Mutating an antibody Fv against a bacterial PDZ domain

The surface covered by this antibody Fv spanned several strands, their neighboring loops and the edge of a helix, mixing hydrophobic patches with exposed acidic side chains. It belonged to a PDZ domain-containing protein from Bacillales. All structures and binding effects described here were computed, not measured.

Target sequence: NAVIAAYQKAGKQVKYSFNGIFASSVVSDMPAKGKIEVGDKIISADGKTYESAEKLIDYISSKKAGEKVTFHIERDTKEKTVVIVLKSFPDDPKRAGIGVALYTDRNVKV

Starting Fv: VH: EVKLVESGGGLVKPGGSLKLSCTASGITSSSPLLSWVRQIPEKRLEWVASILYSGRAFYPDSVKGRFTISRDNVRNILYLQMSSLRSEDTALYYCARLGDVDYWGQGTLVTVSS VL: DIVMTQAAFSNPVTLGTSASISCRSTKSINNYYYFSLLYWYLQKPGQSPQLLIYQNRYLASGVPDRFSSSGSGTDFTLRISRVEAEDVGVYYCAQQYELRFTFGGGTKLEIK

Modelled complex:
Amino acid sequence: NAVIAAYQKAGKQVKYSFNGIFASSVVSDMPAKGKIEVGDKIISADGKTYESAEKLIDYISSKKAGEKVTFHIERDTKEKTVVIVLKSFPDDPKRAGIGVALYTDRNVKV
Amino acid sequence: EVKLVESGGGLVKPGGSLKLSCTASGITSSSPLLSWVRQIPEKRLEWVASILYSGRAFYPDSVKGRFTISRDNVRNILYLQMSSLRSEDTALYYCARLGDVDYWGQGTLVTVSS
Amino acid sequence: DIVMTQAAFSNPVTLGTSASISCRSTKSINNYYYFSLLYWYLQKPGQSPQLLIYQNRYLASGVPDRFSSSGSGTDFTLRISRVEAEDVGVYYCAQQYELRFTFGGGTKLEIK
Repeated sequence: NAVIAAYQKAGKQVKYSFNGIFASSVVSDMPAKGKIEVGDKIISADGKTYESAEKLIDYISSKKAGEKVTFHIERDTKEKTVVIVLKSFPDDPKRAGIGVALYTDRNVKV
Repeated sequence: EVKLVESGGGLVKPGGSLKLSCTASGITSSSPLLSWVRQIPEKRLEWVASILYSGRAFYPDSVKGRFTISRDNVRNILYLQMSSLRSEDTALYYCARLGDVDYWGQGTLVTVSS
Repeated sequence: DIVMTQAAFSNPVTLGTSASISCRSTKSINNYYYFSLLYWYLQKPGQSPQLLIYQNRYLASGVPDRFSSSGSGTDFTLRISRVEAEDVGVYYCAQQYELRFTFGGGTKLEIK
């Protein structure tokens, strides 16, 4: 994001267009494996859209192991519904997740 | 068994164009990300391009605008269209599936020389 | 793009002892939890690269557990316990942040 940093250092306004939230990695021993793939766009979780990967991660992190999240995703221009049951992280059993790295894709409007 | 086989390498003059192909056998339709990685003999590996099953592509700045990756998901063929070739593009070009499970081809040599 | 830096050579090691290979990135490559999007590859002479460790944590299929990776954020270390003759080659770290890949320059493992 060197373009963004340069604009902010110059005091210029930075505008973005939101393209979506995408999966960038899927952890092999976590429950998203086989249900979410790299490149999937996450449209909604439990019927709600999110404005950033961070906010979606916050929602997922609010749930406990054994709870379900229903995701609507887009893969290869087609929508799919996947239901994923959260699992405790091996290193921190008090925290649960689905095992997906997510990122927010947006274009900088300058 | 997954097998990646590159072809299309050869000698080309600076400013020229070349299209590489990679035939993937044993890959099911669920291979979400395919890539090209190049290596100058006895030098570092350099990622060149990746493409998702959807056709969305990613490039480093070094080749952006000169190289185009594409894929035929029906025939399981990965392509790299190279144009405006320079001597520094001389390398062994690997077709690869990167990520948590990797597969690499044997590479196809591209030589850019007068 | 994120730059990955490695020394070109490891300190030479005696067979059966431990080796460590360092890798540094110019930006944090952590996921939102504790996973780092860091990968280690080995390239033996005359061969294509092969994955050793993914996500700074998991061994690739068939890789013995004497290989491990530690670190987070920007500083990472591959450790090889009980180095064997077949471990000779060039070790590359790589990152996959936001589906963009960058490889380090490679570190050649040397045996005394």

HC and LC mark the binder's heavy and light chains, each numbered sequentially. Residues without a chain label belong to the target.

Trial 1 changed HC S to N at position 30, HC P to H at 32 and LC L to T at 99. The serine grazed E37, the proline rested on V38, and the leucine covered S24 and Y103. The set was predicted to be neutral and was dropped. The histidine only brushed V38 and D76, and the threonine kept just Y103, suggesting some tolerance for lighter packing.

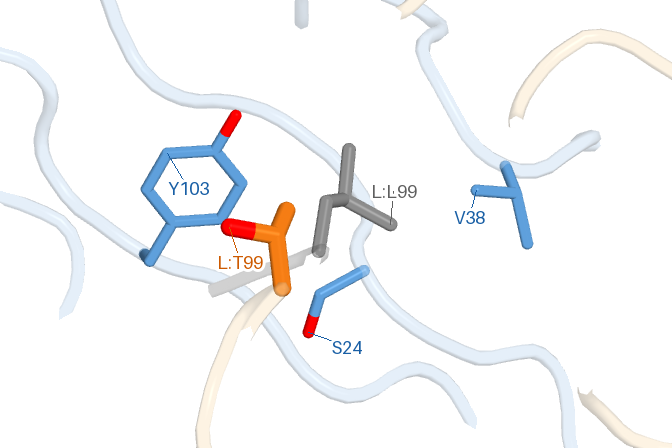
LC L to T at 99 near S24, V38 and Y103, with the old side chain gray, the new one orange and target residues blue. Throughout, dashed lines are the polar contacts of just the one model drawn; the text counts only contacts that most of the models share.

Trial 2 paired HC L to A at position 52, which lay against G39, with LC Y to F at 34, which contacted F89 and D91. Predicted affinity was lower. The variant could not be placed reliably, so its contacts offered no explanation.

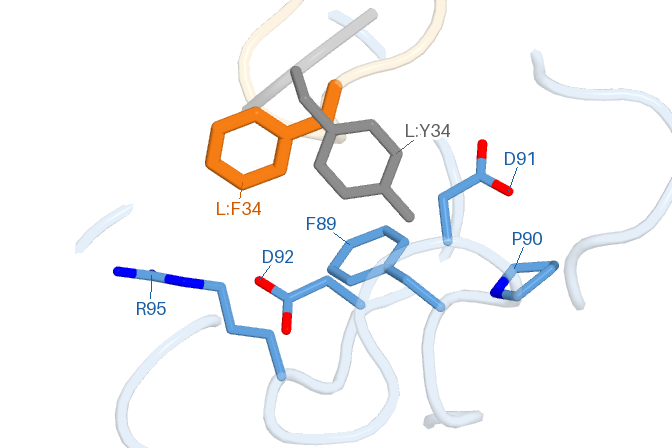
LC Y to F at 34 near F89, D91 and R95.

In trial 3, HC L to S at position 52 and HC Y to D at 53 replaced the side chains against G39 and D76. These mutations were expected to hurt. Again the placement was uncertain, although lost packing and an aspartate facing D76 were plausible liabilities.

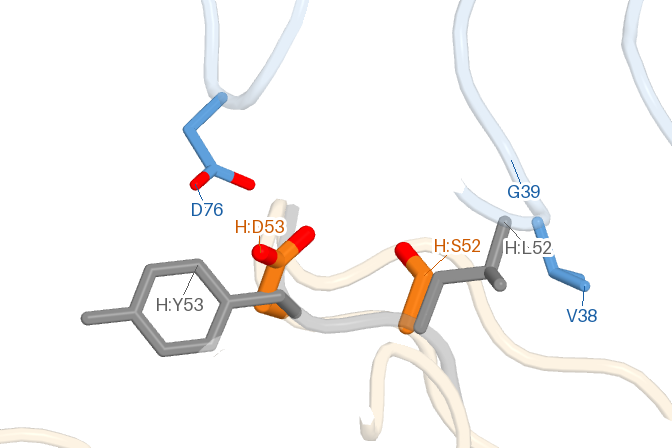
HC L to S at 52 and Y to D at 53, overlaid on the earlier pose near V38, G39 and D76.

Trial 4 combined HC L to M at position 34, which had no steady contact, LC Y to G at 34, on F89 and D91, and LC E to R at 98, on Y103. This was predicted to strengthen binding and became the best design so far. The arginine stayed on Y103, while neither methionine nor glycine engaged the target. A more positive binder may have suited the acidic surface, but no single mutation could be credited.

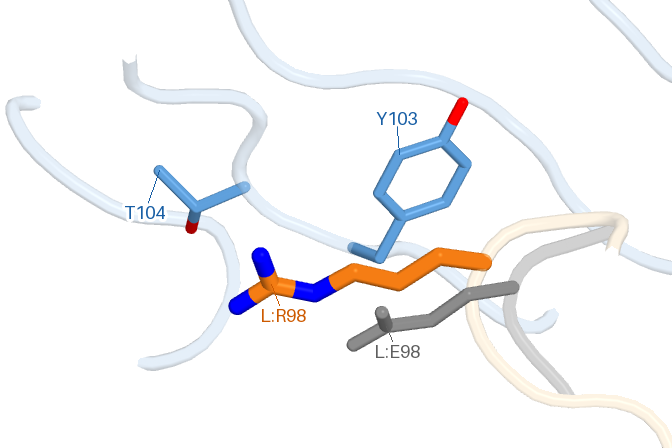
LC E to R at 98 beside Y103 and T104.

Trial 5 made HC Y to R at position 53, which leaned on D76, and LC Q to E at 96, which hydrogen-bonded to the S24 backbone. Predicted affinity was higher, and both were carried forward. The arginine formed salt bridges with E37 and D76 despite nearby R75, while the glutamate made little contact. The new charge pairs probably outweighed the lost hydrogen bond.

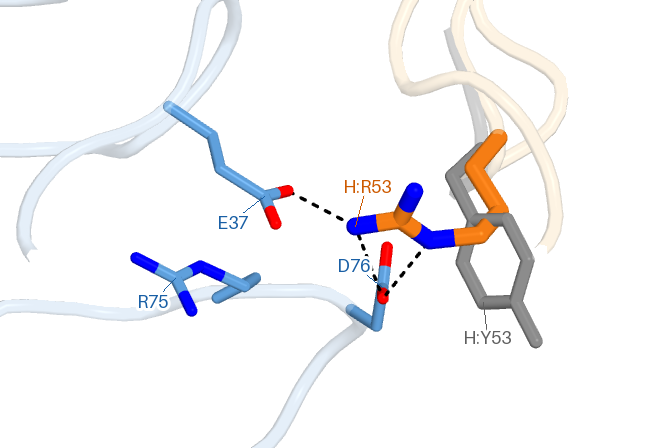
HC Y to R at 53 among E37, R75 and D76.

Trial 6 introduced LC G to A at position 34, which lacked steady contact, and LC R to E at 98, which touched Y103 and by now bonded to the T104 backbone. The pair was expected to make little difference and was not kept. Glutamate still lay on Y103 in a shifted pose, so positive charge there appeared dispensable.

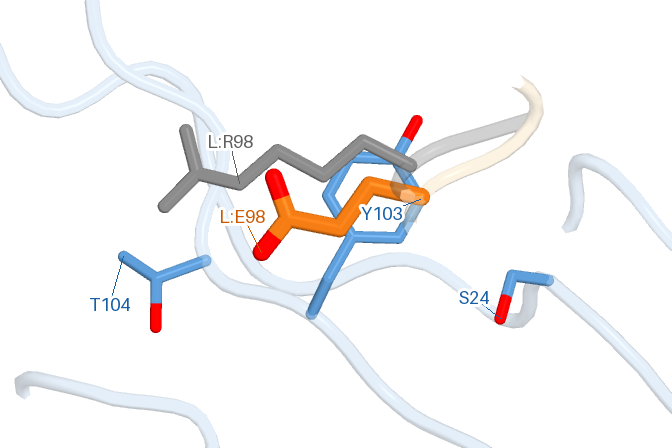
LC R to E at 98 near S24, Y103 and T104.

Trial 7 changed L to N at both HC position 52, on V38 and G39, and LC position 37, on A101. It was predicted to destabilize the complex severely. The binder shifted, with HC N52 scarcely reaching G39 and LC N37 hydrogen-bonding to S25. Losing nonpolar packing at HC 52 was a likely cost, consistent with the alanine and serine variants.

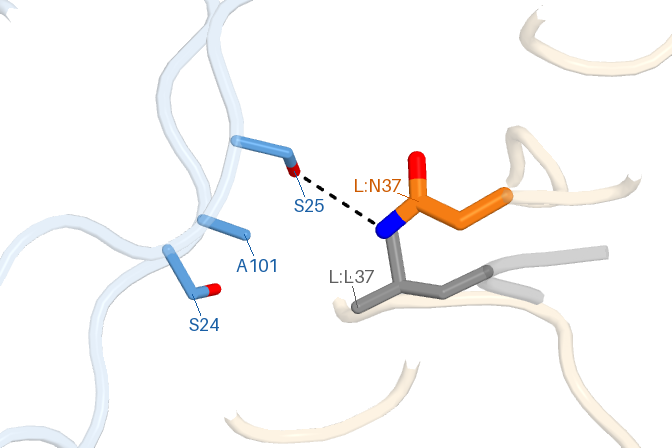
LC L to N at 37 near S24, S25 and A101.

In trial 8, HC R to F at position 53 replaced the partner of E37 and D76, and LC Y to G at 32 removed a ring from E54 and I57. Predicted affinity was far lower. Phenylalanine touched D76 but could not pair with its charge, glycine made only glancing contacts, and neighboring HC packing on V38 disappeared. Either mutation could have contributed.

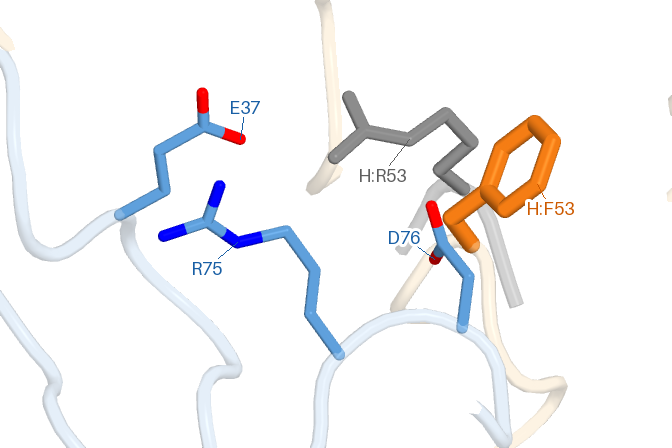
HC R to F at 53 beside E37, R75 and D76.

Trial 9 tried HC R to S at the salt-bridging position 53 with LC Y to S at 58, which lay on V27. The pair was expected to hurt greatly. The serines hydrogen-bonded to D76 and S28 respectively, apparently poor compensation for the salt bridges and lost packing on V38.

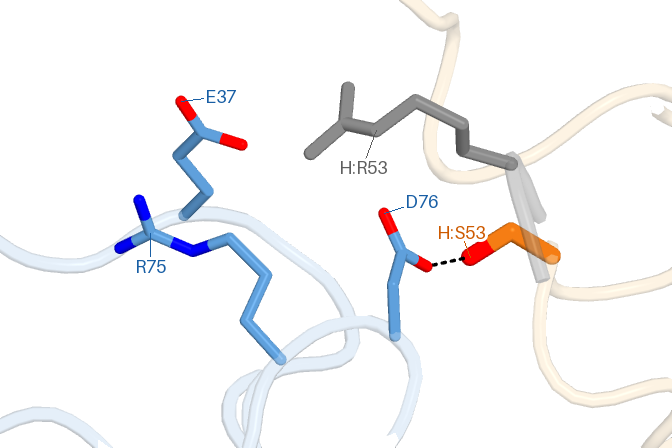
HC R to S at 53 beside E37, R75 and D76.

Trial 10 combined HC S to N at position 54, which grazed D76, LC Y to R at 32, on E54 and I57, and LC Y to N at 58, on V27. It was predicted to weaken binding. The arginine kept I57 and gained a salt bridge to D58, but the asparagines made little or no contact. Small packing losses, including at V38 and F89, may have added up.

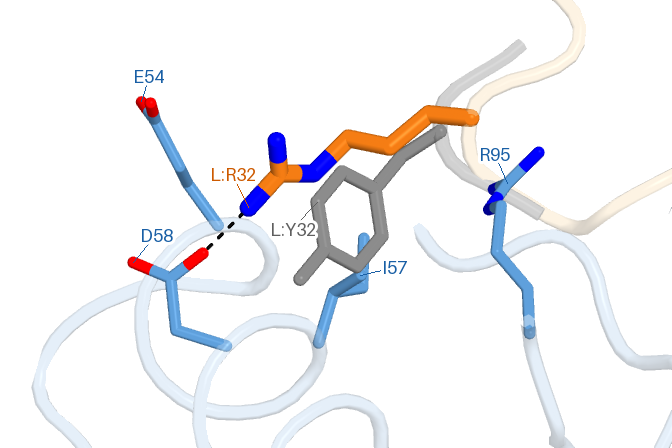
LC Y to R at 32 near E54, I57 and D58, with the old binder overlaid on the new pose.

Trial 11 made HC R to G at position 53, paired with E37 and D76, and HC R to Y at 56, paired with D105. The mutations were predicted to be strongly deleterious. Tyrosine packed against D105 and hydrogen-bonded to it, whereas glycine hardly reached D76. The missing salt bridges were the likely cause.

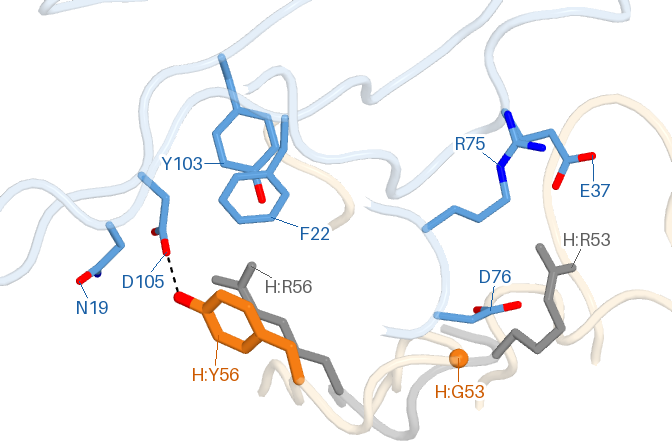
HC R to G at 53 and R to Y at 56 near E37, D76 and D105.

Trial 12 changed HC R to N at position 56, LC L to T at 37 and LC Y to N at 58, which had contacted D105, A101 and V27 respectively. Predicted affinity was about the same, and the set was dropped. All three contacts vanished, but LC F35 moved onto V27. The D105 salt bridge therefore seemed less important than those from HC R53.

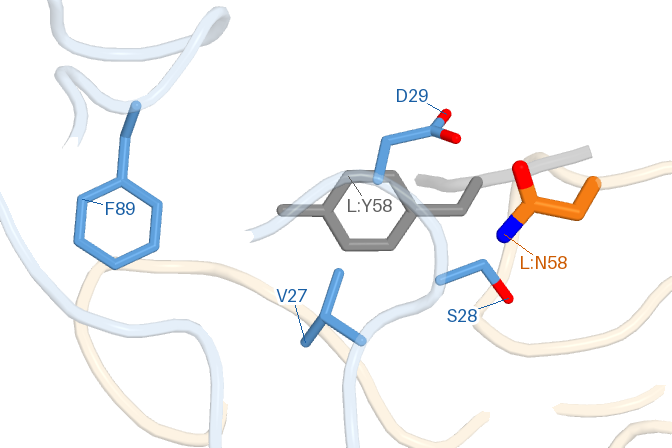
LC Y to N at 58 near V27, S28 and D29.

Trial 13 paired LC Y to N at position 32, on E54 and I57, with LC L to N at 37, on A101. This was predicted to be neutral, leaving the best design so far unchanged. LC N32 retained E54, and LC N37 skimmed S24 and A101. Tolerance of that asparagine pointed to HC 52 as the main problem in trial 7.

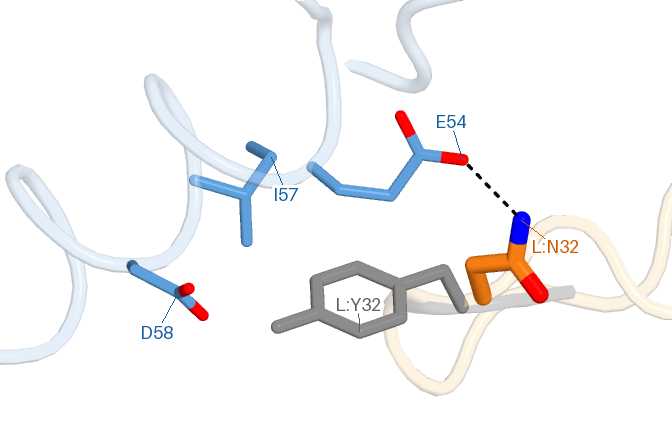
LC Y to N at 32 beside E54, I57 and D58.

In trial 14, HC R to P at the salt-bridging position 53 accompanied LC Y to R at 33, which lay on I57 and bonded through its backbone to R95. Together they were predicted to destabilize the complex. Proline only brushed D76, and the new arginine's salt bridge to D58 apparently did not offset the losses.

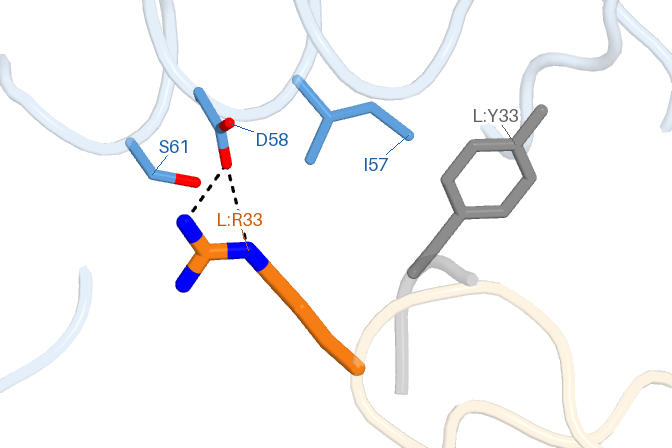
LC Y to R at 33 near I57, D58 and S61, with the old binder overlaid on the new pose.

Trial 15 made LC Y to N at position 58, on V27, and LC L to I at 99, on S24 and V38. The pair was predicted to be beneficial and was kept. Isoleucine held S24 and asparagine had no steady contact, while a shift brought LC F35 onto V27 and LC L37 onto S25. Because the same asparagine had appeared without gain before, the beta-branched isoleucine may have improved the seating, though it was never tested alone.

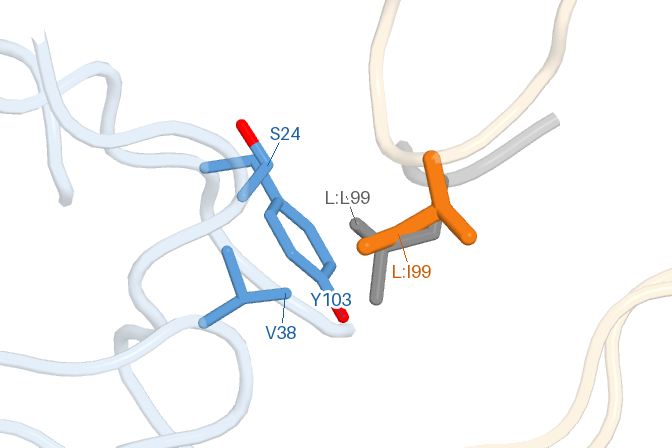
LC L to I at 99 near S24, V38 and Y103.

Trial 16 introduced LC N to E at position 31, which had no steady contact, and LC Y to R at 32, on I57. They were expected neither to help nor to hurt, and were dropped. Glutamate grazed R95 and arginine again paired with D58, perhaps an even trade for the lost packing.

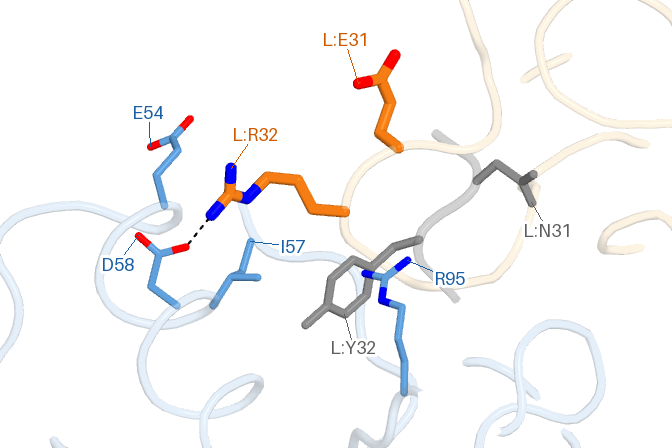
LC N to E at 31 and Y to R at 32 near I57, D58 and R95, with the old binder overlaid on the new pose.

The best design overall came from trial 15, with a confidently modelled interface and far higher predicted affinity than the start. It carried HC M34 and R53, and LC G34, N58, E96, R98 and I99.

Final Fv: VH: EVKLVESGGGLVKPGGSLKLSCTASGITSSSPLMSWVRQIPEKRLEWVASILRSGRAFYPDSVKGRFTISRDNVRNILYLQMSSLRSEDTALYYCARLGDVDYWGQGTLVTVSS VL: DIVMTQAAFSNPVTLGTSASISCRSTKSINNYYGFSLLYWYLQKPGQSPQLLIYQNRNLASGVPDRFSSSGSGTDFTLRISRVEAEDVGVYYCAQEYRIRFTFGGGTKLEIK

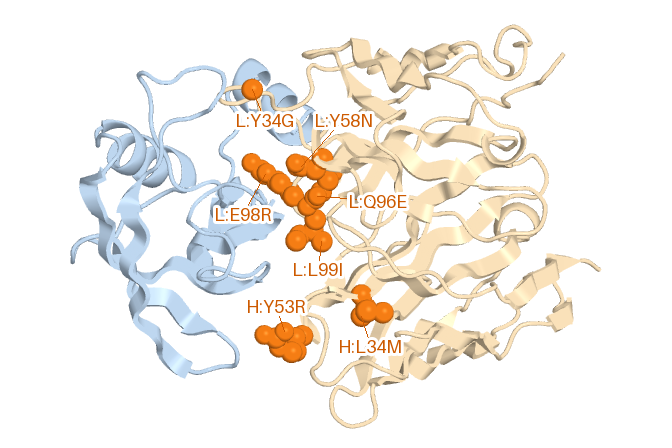
The final complex, with the target pale blue, the binder pale orange and side chains that differ from the start as orange spheres.

Above all, the predictions favored arginine at HC 53, long enough to pair with both E37 and D76, beside a nonpolar leucine at HC 52 on V38 and G39. The favored design also placed aromatic LC Y33 and LC F35 around F89, isoleucine at LC 99 on S24, and salt bridges from LC R57 to D91 and HC D100 to K33, although none of these was tested singly. HC 56 and LC 32, 37, 58 and 98 tolerated at least some substitutions. The changes to avoid were small or polar residues at HC 52 and any loss of the HC 53 arginine, while variants adding a salt bridge to D58 brought no predicted gain.